Editing a nanobody against a NIPSNAP domain-containing protein

Target, a NIPSNAP domain-containing protein from an Actinomycetota bacterium: MTRIADVDYYEPKPGQAMAMLGQFAEAKALMIKAGASEVVVAQSQGGTSPGTFVFQVQYESGATFGATVDGLTTNQAWMEFWARISENPTATLVRHEMFTGVDI

Starting nanobody: QVQLQESGGGLVQAGGSLRLSCAASGSISFFLASTWYRQAPGKQREWVATMSLTGKTTYASSVEGRFTLSRDNAKNTVYLQMNSLKPEDTAVYYCNLFRYFASYWGQGTQVTVSS

Predicted complex (target, then binder):
């Protein structure tokens, strides 16, 4: 099975980093319940976009990724969360990347 | 950031059809969901239809069988084909795109269905 990582890079709005991290924690819990195998939150310490935050959602396979994403469209908790994000945005999406696992 | 512009609204007779477009200023292929909502005067915004990243579609019961979502990733555009329109479908229609913490809205396009 091919593992998937769906990775977003966010820049917090001025003064909003702690609020953003609270939203990340809520989203992590919701994504695990929805079918993600793990959620990793990290902060870039260098490179092209230093200081941006990574929200990485991992899935056991492409099939799990597809099923989880499909389920979000009817997931009440997610729809309510997305409504709150729209009302109180704390961050800007800077970049998105998707990776497949490489076994070594 | 991504900006959205709806178009294709207008005045149509009951039983008629319209196709709404939601054109994005950048790639839409990575958004987890694209959704249409509508809002009639004096009413709350109502969910109409959602398409997931994999292309799975879901519809409100009031429009199922009459409305169809589609997309063209090369044109960064989501479409709502509305058939068999009824006066009850009269509303401003809004397009929305979601990523985990990014939610983008268009300005809306008016649809008016005369009896």
């Amino acid at each position: 099975m091919t593992r998937i990582a769906d990775v977003d890079y966010y820049e917090p709005k001025p003064g909003q980093a702690m609020a953003m991290l609270g939203q990340f924690a809520e989203a992590k819990a919701l994504m695990i319940k929805a079918g993600a195998s793990e959620v990793v939150v990290a902060q870039s310490q260098g490179g092209t976009s230093p200081g941006t935050f990574v929200f990485q959602v991992q899935y056991e396979s492409g099939a799990t990724f597809g099923a989880t994403v499909d389920g979000l469209t009817t997931n009440q908790a997610w729809m309510e969360f997305w409504a709150r994000i729209s009302e109180n945005p704390t961050a800007t999406l800077v970049r998105h990347e998707m990776f497949t696992g490489v076994d070594i | 950031q991504v900006q959205l512009q709806e178009s294709g609204g207008g005045l149509v007779q009951a039983g008629g059809s319209l196709r709404l477009s939601c054109a994005a200023s950048g790639s839409i292929s990575f958004f987890l969901a694209s959704t249409w909502y509508r809002q009639a005067p004096g009413k709350q915004r109502e969910w109409v239809a959602t398409m997931s990243l994999t292309g799975k579609t879901t519809y409100a019961s009031s429009v199922e069988g009459r409305f169809t979502l589609s997309r063209d990733n090369a044109k960064n555009t989501v479409y709502l084909q509305m058939n068999s329109l009824k006066p009850e479908d009269t509303a401003v229609y809004y397009c929305n795109l979601f990523r985990y913490f990014a939610s983008y809205w268009g300005q809306g396009t008016q649809v008016t269905v005369s009896s």

The site spans target helices and strands. The nanobody's CDR3 loop meets an aromatic-rich surface beside target Asp6 and Asp8, CDR2 lies along the helix carrying target Asp70, and CDR1 touches both helix and strand residues. Numbering is sequential along each chain, and residues not marked as the target's belong to the nanobody. Every structure and binding outcome here is computed, not measured. Each step edits the working design, the best so far, beginning with the starting nanobody.

1. Problem: What does Arg99Pro do in CDR3? Solution: The predicted effect is strongly negative. Arg99 forms salt bridges with target Asp6 and Asp8 and a hydrogen bond to target His96, whereas the variant cannot be placed reliably. Proline removes the charge and restricts the backbone, and either could be responsible.

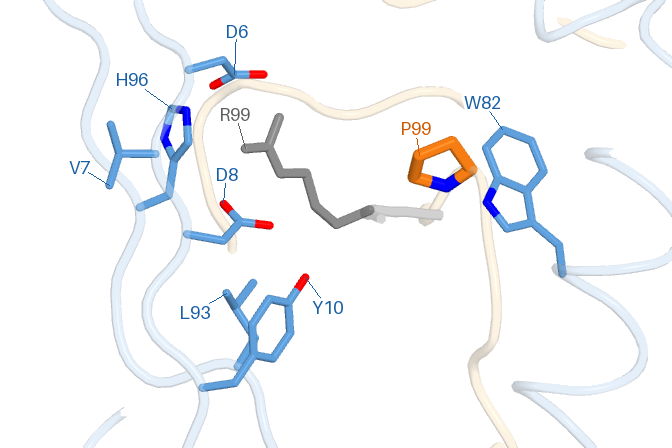
Arg99Pro laid onto the earlier pose near target Asp6, Asp8 and His96, with the old side chain gray, the new one orange and target residues blue. Each close-up shows one of several predicted models, with close polar atoms joined by dashes; the discussion ignores those that don't recur across predictions.

2. Problem: How does Thr54Ser + Lys56Thr + Thr58Asn + Tyr100Leu fare? Solution: It is computed to be very unfavorable. In CDR2, Ser54 and Thr56 hydrogen-bond to target Asp70, and position 58 stays peripheral. In CDR3, Leu100 loses tyrosine's hydrogen bonds to target Asp6 and Tyr59 and some packing. That loss is a plausible contributor, though this step cannot isolate it.

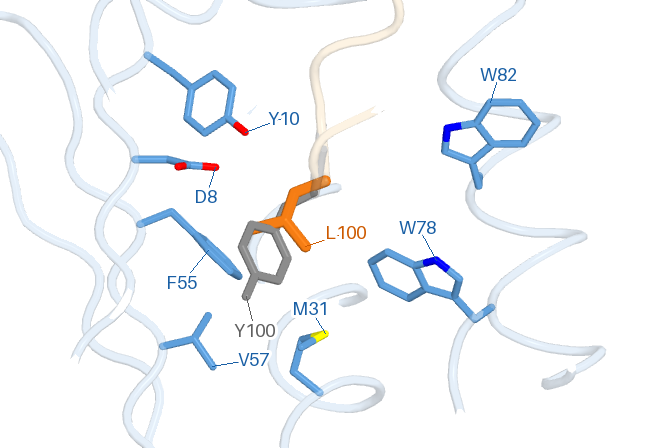
Tyr100Leu among target Met31, Phe55, Val57 and Trp78.

3. Problem: What follows from Tyr100Asn? Solution: The predicted effect is negative. Asparagine hydrogen-bonds to target Asp8 but gives up the bonds to target Asp6 and Tyr59 and the packing against target Met31, Phe55, Val57 and Trp78. It is probably too short and polar for this largely hydrophobic pocket.

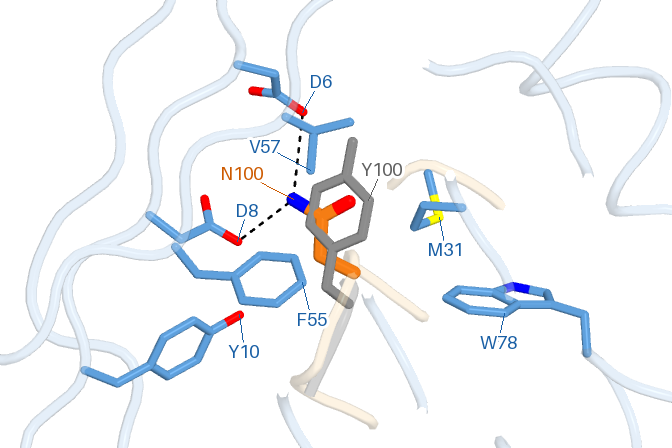
Tyr100Asn with target Asp6, Asp8, Met31 and Phe55.

4. Problem: What comes of Leu32Tyr + Thr58Leu + Phe101Trp + Ala102Ile? Solution: The set is computed to be strongly unfavorable, and no dependable binding arrangement emerges. Phe101 originally nestles among target Tyr10, Gln23, Phe24, Ala27, Phe55 and Phe81. Tryptophan might crowd that space, but with edits in every loop the cause remains open.

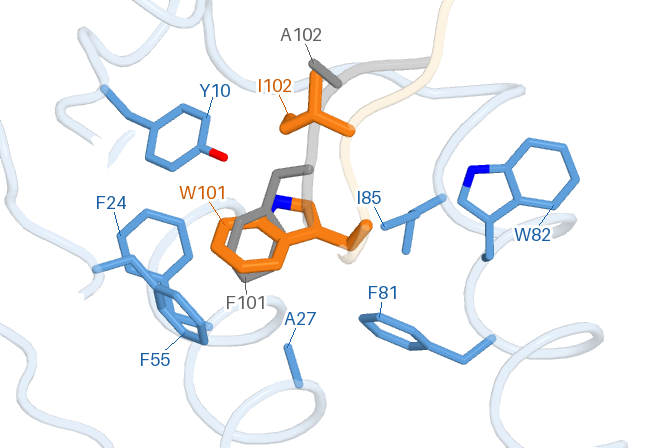
Phe101Trp + Ala102Ile near target Tyr10, Phe24 and Phe81.

5. Problem: How does the design respond to Thr54Asn in CDR2? Solution: The predicted effect is about neutral, so Thr54 stays. Asparagine keeps the hydrogen bond to target Asp70 and trades packing on target Gly66 for a bond to its backbone. Either small polar side chain seems adequate.

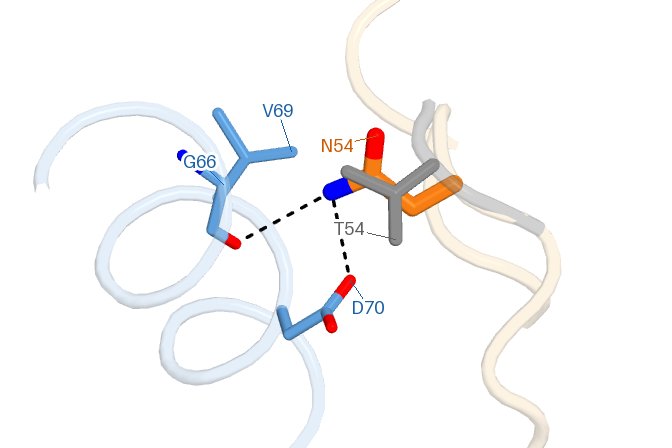
Thr54Asn beside target Gly66, Val69 and Asp70.

6. Problem: What does Leu32Tyr do alone in CDR1? Solution: It is computed to be unfavorable. Tyrosine retains contact with target Val69, reaches target Leu72 and hydrogen-bonds to target Asp6. However, Ala33 loses its packing on target Trp82, as do Thr54 and Lys56 on target Gly66 and Asp70. Fitting the larger ring may shift its neighbors.

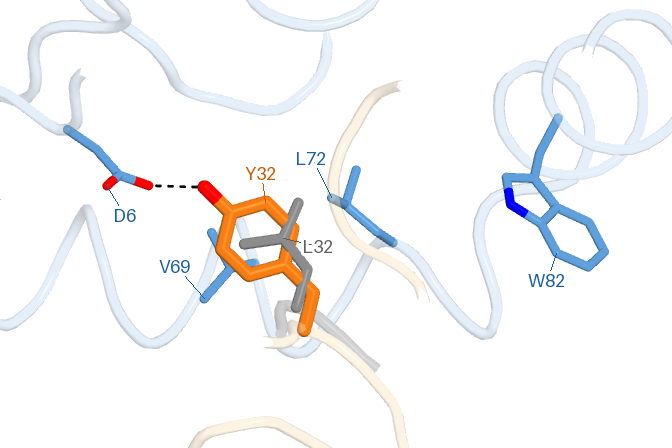
Leu32Tyr with target Asp6, Val69, Leu72 and Trp82.

7. Problem: What is the effect of Leu32Pro + Lys56Val + Thr58Asn + Phe101Tyr? Solution: The predicted effect is severely negative, leaving the binding geometry uncertain. Proline could distort CDR1 where Leu32 meets target Val69, and a hydroxyl at position 101 could suit its mostly nonpolar pocket poorly. Neither explanation is tested separately.

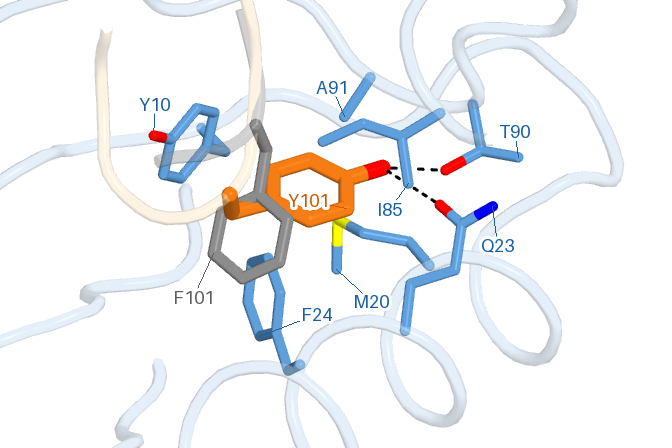
Phe101Tyr near target Tyr10, Gln23, Phe24 and Ile85.

8. Problem: How does Ala33Ser + Ser52Arg + Leu53Phe + Lys56Arg compare with the working design? Solution: It is computed to be highly unfavorable. Arg52 hydrogen-bonds to target Thr73 and the backbone of target Asp70, and Phe53 covers target Phe65 and Val69. Meanwhile, position 33 leaves target Trp82, Tyr100 leaves target Trp78, and Ser103 leaves target Ser86. A bulkier CDR2 may unsettle the other loops.

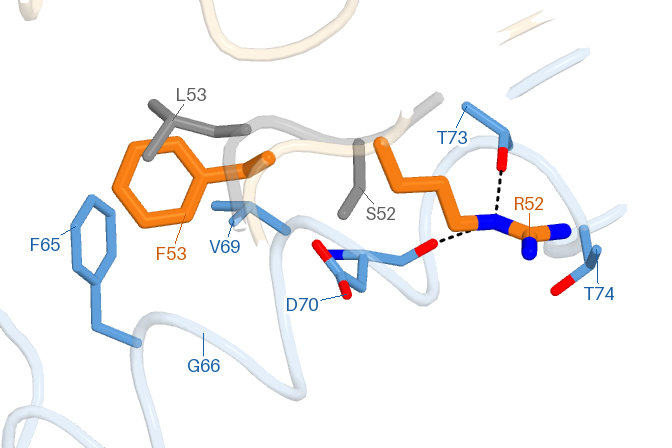
Ser52Arg + Leu53Phe along target Phe65, Val69, Asp70 and Thr73.

9. Problem: What happens with Tyr100Leu by itself? Solution: The predicted effect is negative. Leucine still touches target Phe55 and Trp78, but misses target Met31 and Val57 and cannot bond to target Asp6 or Tyr59. Hydrophobicity alone appears insufficient. The penalty is smaller than in step 2, suggesting that the CDR2 edits add to the cost there.

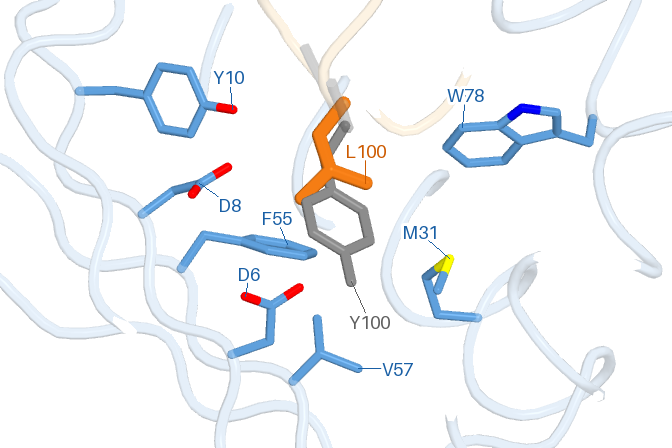
Tyr100Leu with target Asp6, Met31, Phe55 and Trp78.

10. Problem: Where does Ala33Pro + Phe98Tyr + Arg99Ala + Ala102Gly lead? Solution: The combination is computed to be very unfavorable and yields no trustworthy complex. Alanine cannot reproduce the salt bridges from Arg99 to target Asp6 and Asp8. The accompanying edits alter residues that touch target Trp82 and Leu93, so the charge may be only part of the reason.

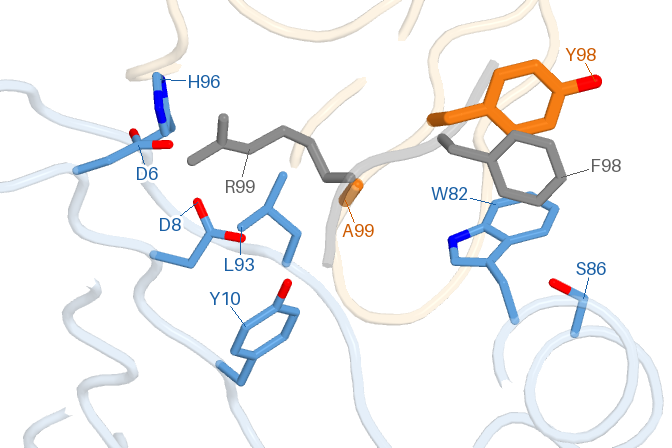
Arg99Ala + Phe98Tyr near target Asp6, Asp8 and Trp82.

11. Problem: What does Ala102Arg bring to CDR3? Solution: Its predicted effect is negative. Alanine rests against target Leu93, while arginine lies against target Tyr10 and Pro89. Neighboring Phe101 loses its backbone hydrogen bond to target Tyr10 and its contact with target Gln23, suggesting that the long side chain displaces the loop.

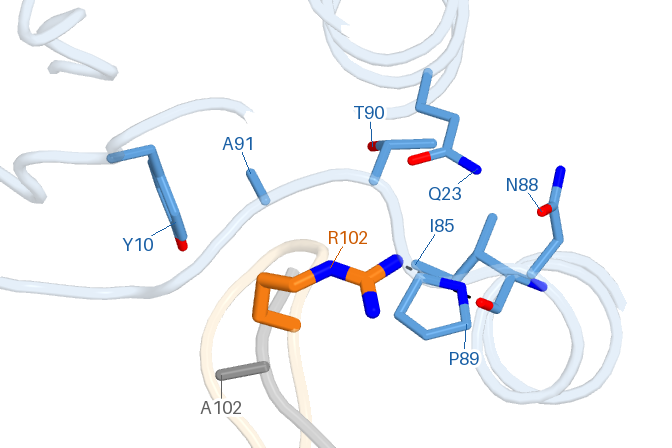
Ala102Arg beside target Tyr10, Gln23 and Pro89.

12. Problem: How does Phe101Leu fare? Solution: It is computed to be favorable and becomes the working design. Leucine keeps the same pocket partners and the backbone bond to target Tyr10. Elsewhere, Thr35 and Asn96 gain contact with target Trp82, while Tyr100 loses target Trp78. The pocket apparently needs no aromatic ring, and a smaller occupant may let the nanobody settle differently.

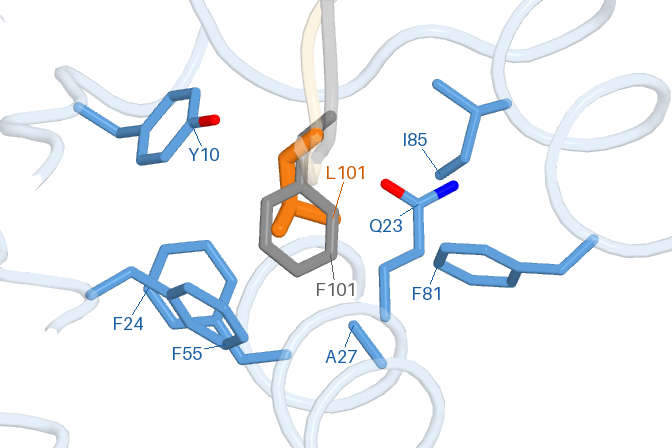
Phe101Leu among target Tyr10, Phe24, Ala27, Phe55 and Phe81.

13. Problem: What results from Phe98Lys in CDR3? Solution: The predicted effect is positive, and the edit is carried forward. Phe98 in the working design touches target Trp78, Trp82 and Ile85, of which lysine keeps only Trp82. The Arg99 backbone gains a hydrogen bond to that tryptophan, and Trp105 gains one to target Ser86. A flexible cation can suit an aromatic face, although the benefit may instead come from these neighboring changes.

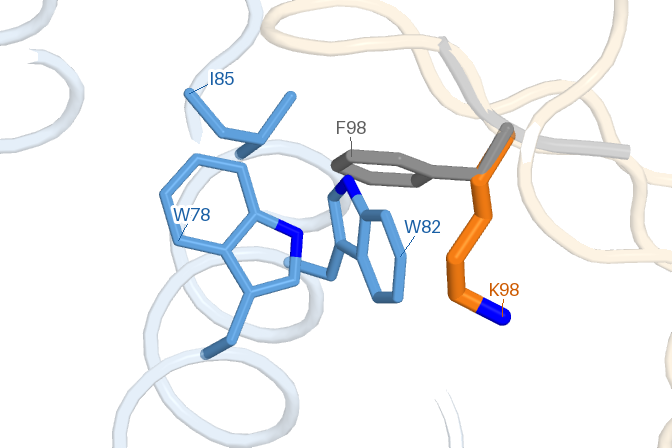
Phe98Lys with target Trp78, Trp82 and Ile85.

14. Problem: What does Arg99Tyr do to this working design? Solution: It is computed to be strongly unfavorable. Tyrosine preserves the backbone bond to target Trp82 and the packing on target Leu93, but the salt bridges to target Asp6 and Asp8 disappear. This points to charge pairing as the position's main contribution.

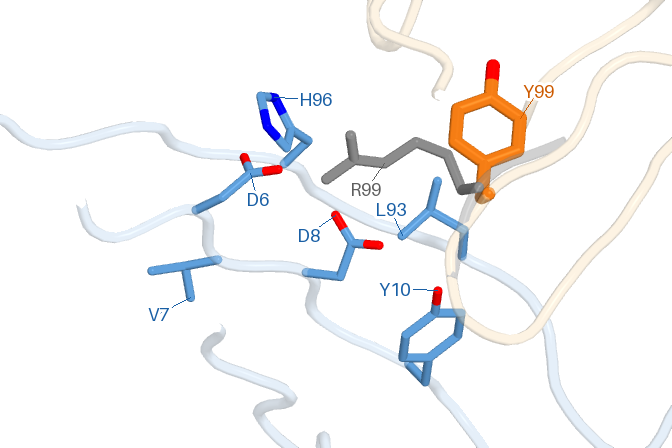
Arg99Tyr near target Asp6, Asp8 and Leu93.

15. Problem: What happens on reverting with Leu101Phe? Solution: The predicted effect is roughly neutral, and Leu101 remains. Phenylalanine adds target Ile85 to the same pocket contacts, while Trp105 loses target Ser86. Leucine's advantage in step 12 may therefore depend on its surroundings, which now include Lys98.

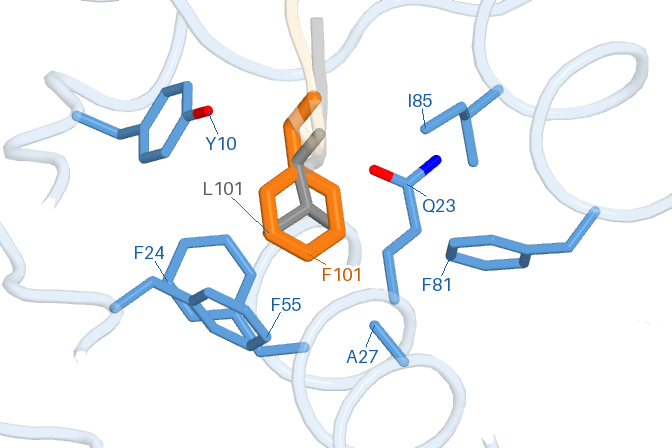
Leu101Phe among target Tyr10, Phe24, Phe81 and Ile85.

16. Problem: How does Ser34Met + Arg99Lys + Tyr100Phe + Leu101Phe turn out? Solution: It is computed to be unfavorable. Lys99 keeps the salt bridges, and position 34 makes no consistent contact before or after. Phe100 fills its pocket but lacks the hydroxyl that bonds to target Asp6 and Tyr59. Since Leu101Phe alone is about neutral, that hydroxyl is a reasonable suspect, though the other edits are not excluded.

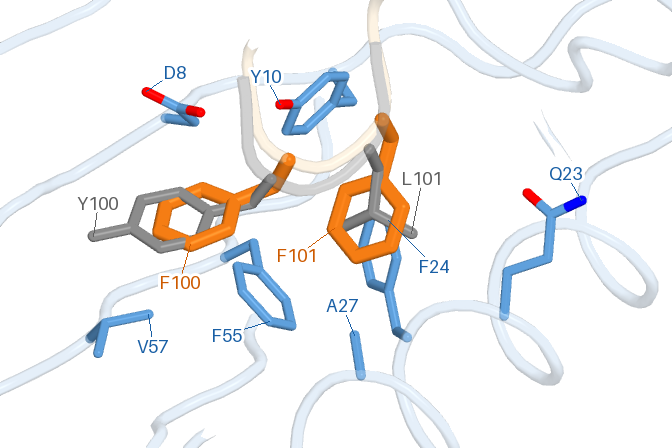
Tyr100Phe + Leu101Phe with target Tyr10, Phe24, Phe55 and Val57.

17. Problem: What follows from Leu32Ile + Ser52Ile + Arg99Gly + Tyr104Phe? Solution: A large negative effect is predicted, with no reliable placement on the target. Gly99 has no side chain to pair with target Asp6 and Asp8, and Ile52 lacks serine's hydroxyl for target Asp70. Both losses may matter, but their shares are unknown.

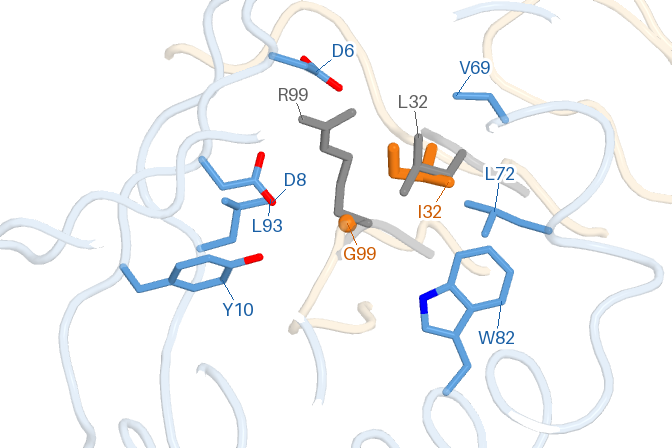
Arg99Gly + Leu32Ile near target Asp6, Asp8, Val69 and Trp82.

18. Problem: What comes of Phe30Glu + Ala33Gln + Leu53Ser + Ser103Gly? Solution: The set is computed to be favorable and joins the working design. In CDR1, Glu30 gives up target Leu93 but hydrogen-bonds to target His96. Gln33 trades packing on target Trp82 for bonds to target Trp78 and the backbone of target Leu72. Ser53 only grazes target Phe65, and Gly103 loses target Ser86, while Trp47 and Thr58 engage target Met79 and Thr73, respectively. The new contacts may outweigh those lost, but no single edit can be credited.

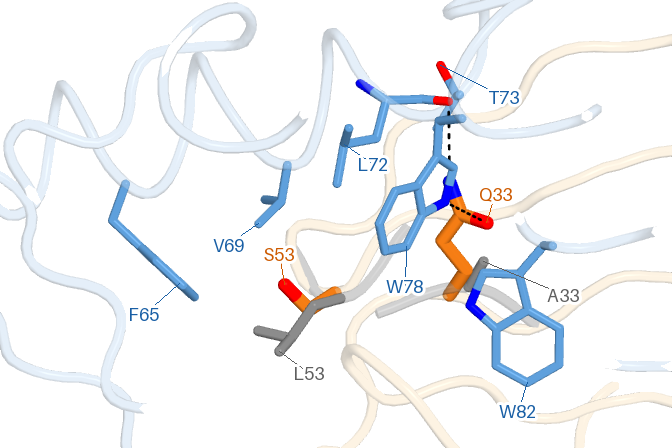
Ala33Gln + Leu53Ser with target Phe65, Leu72, Trp78 and Trp82.

19. Problem: What does Ser53Met do in CDR2? Solution: The predicted effect is essentially neutral, so Ser53 stays. Methionine restores packing against target Phe65, which serine scarcely reaches. That contact appears to add little in this setting.

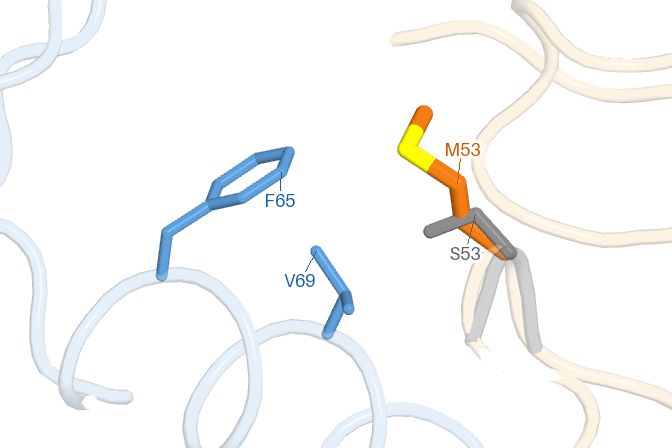
Ser53Met beside target Phe65 and Val69.

The best design comes from step 18 and carries Phe30Glu + Ala33Gln + Leu53Ser + Phe98Lys + Phe101Leu + Ser103Gly. Relative to the start, the predicted effect is strongly positive, and the interface is modelled with confidence.

Final nanobody: QVQLQESGGGLVQAGGSLRLSCAASGSISEFLQSTWYRQAPGKQREWVATMSSTGKTTYASSVEGRFTLSRDNAKNTVYLQMNSLKPEDTAVYYCNLKRYLAGYWGQGTQVTVSS

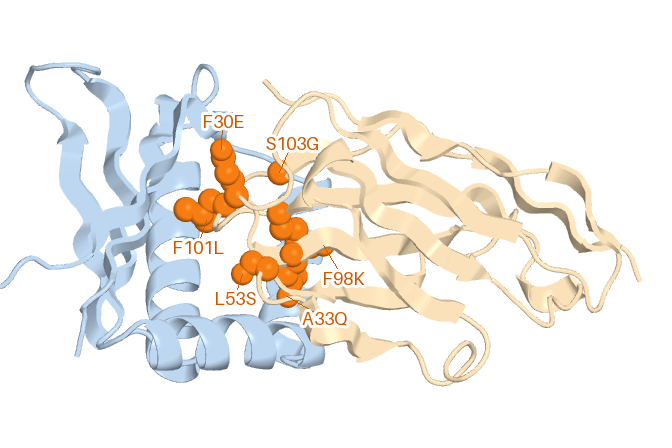
The whole final complex, with the target pale blue, the nanobody pale orange and side chains that differ from the start as orange spheres.

Against this target, the predictions favor an interface centered on CDR3 positions 99 to 101. They prefer a positive charge at 99, with arginine best supported, facing target Asp6 and Asp8. At 100 they prefer tyrosine, whose ring packs against target Met31, Phe55 and Val57 while its hydroxyl reaches target Asp6 and Tyr59. At 101, leucine or phenylalanine fills the neighboring hydrophobic pocket, with the backbone bonded to target Tyr10. Flanking this core, lysine is preferred to phenylalanine at 98 and alanine to arginine at 102.

Farther out, the favored design presents small polar residues at 52 and 54 to target Asp70. It also hydrogen-bonds through Glu30 and Gln33, which are supported only as a group with Ser53 and Gly103. Position 53 accepts serine or methionine about equally. The predictions disfavor removing the charge at 99, shrinking Tyr100 and placing tyrosine at 32, as well as the tested variants that put proline in a loop or several bulky residues in CDR2.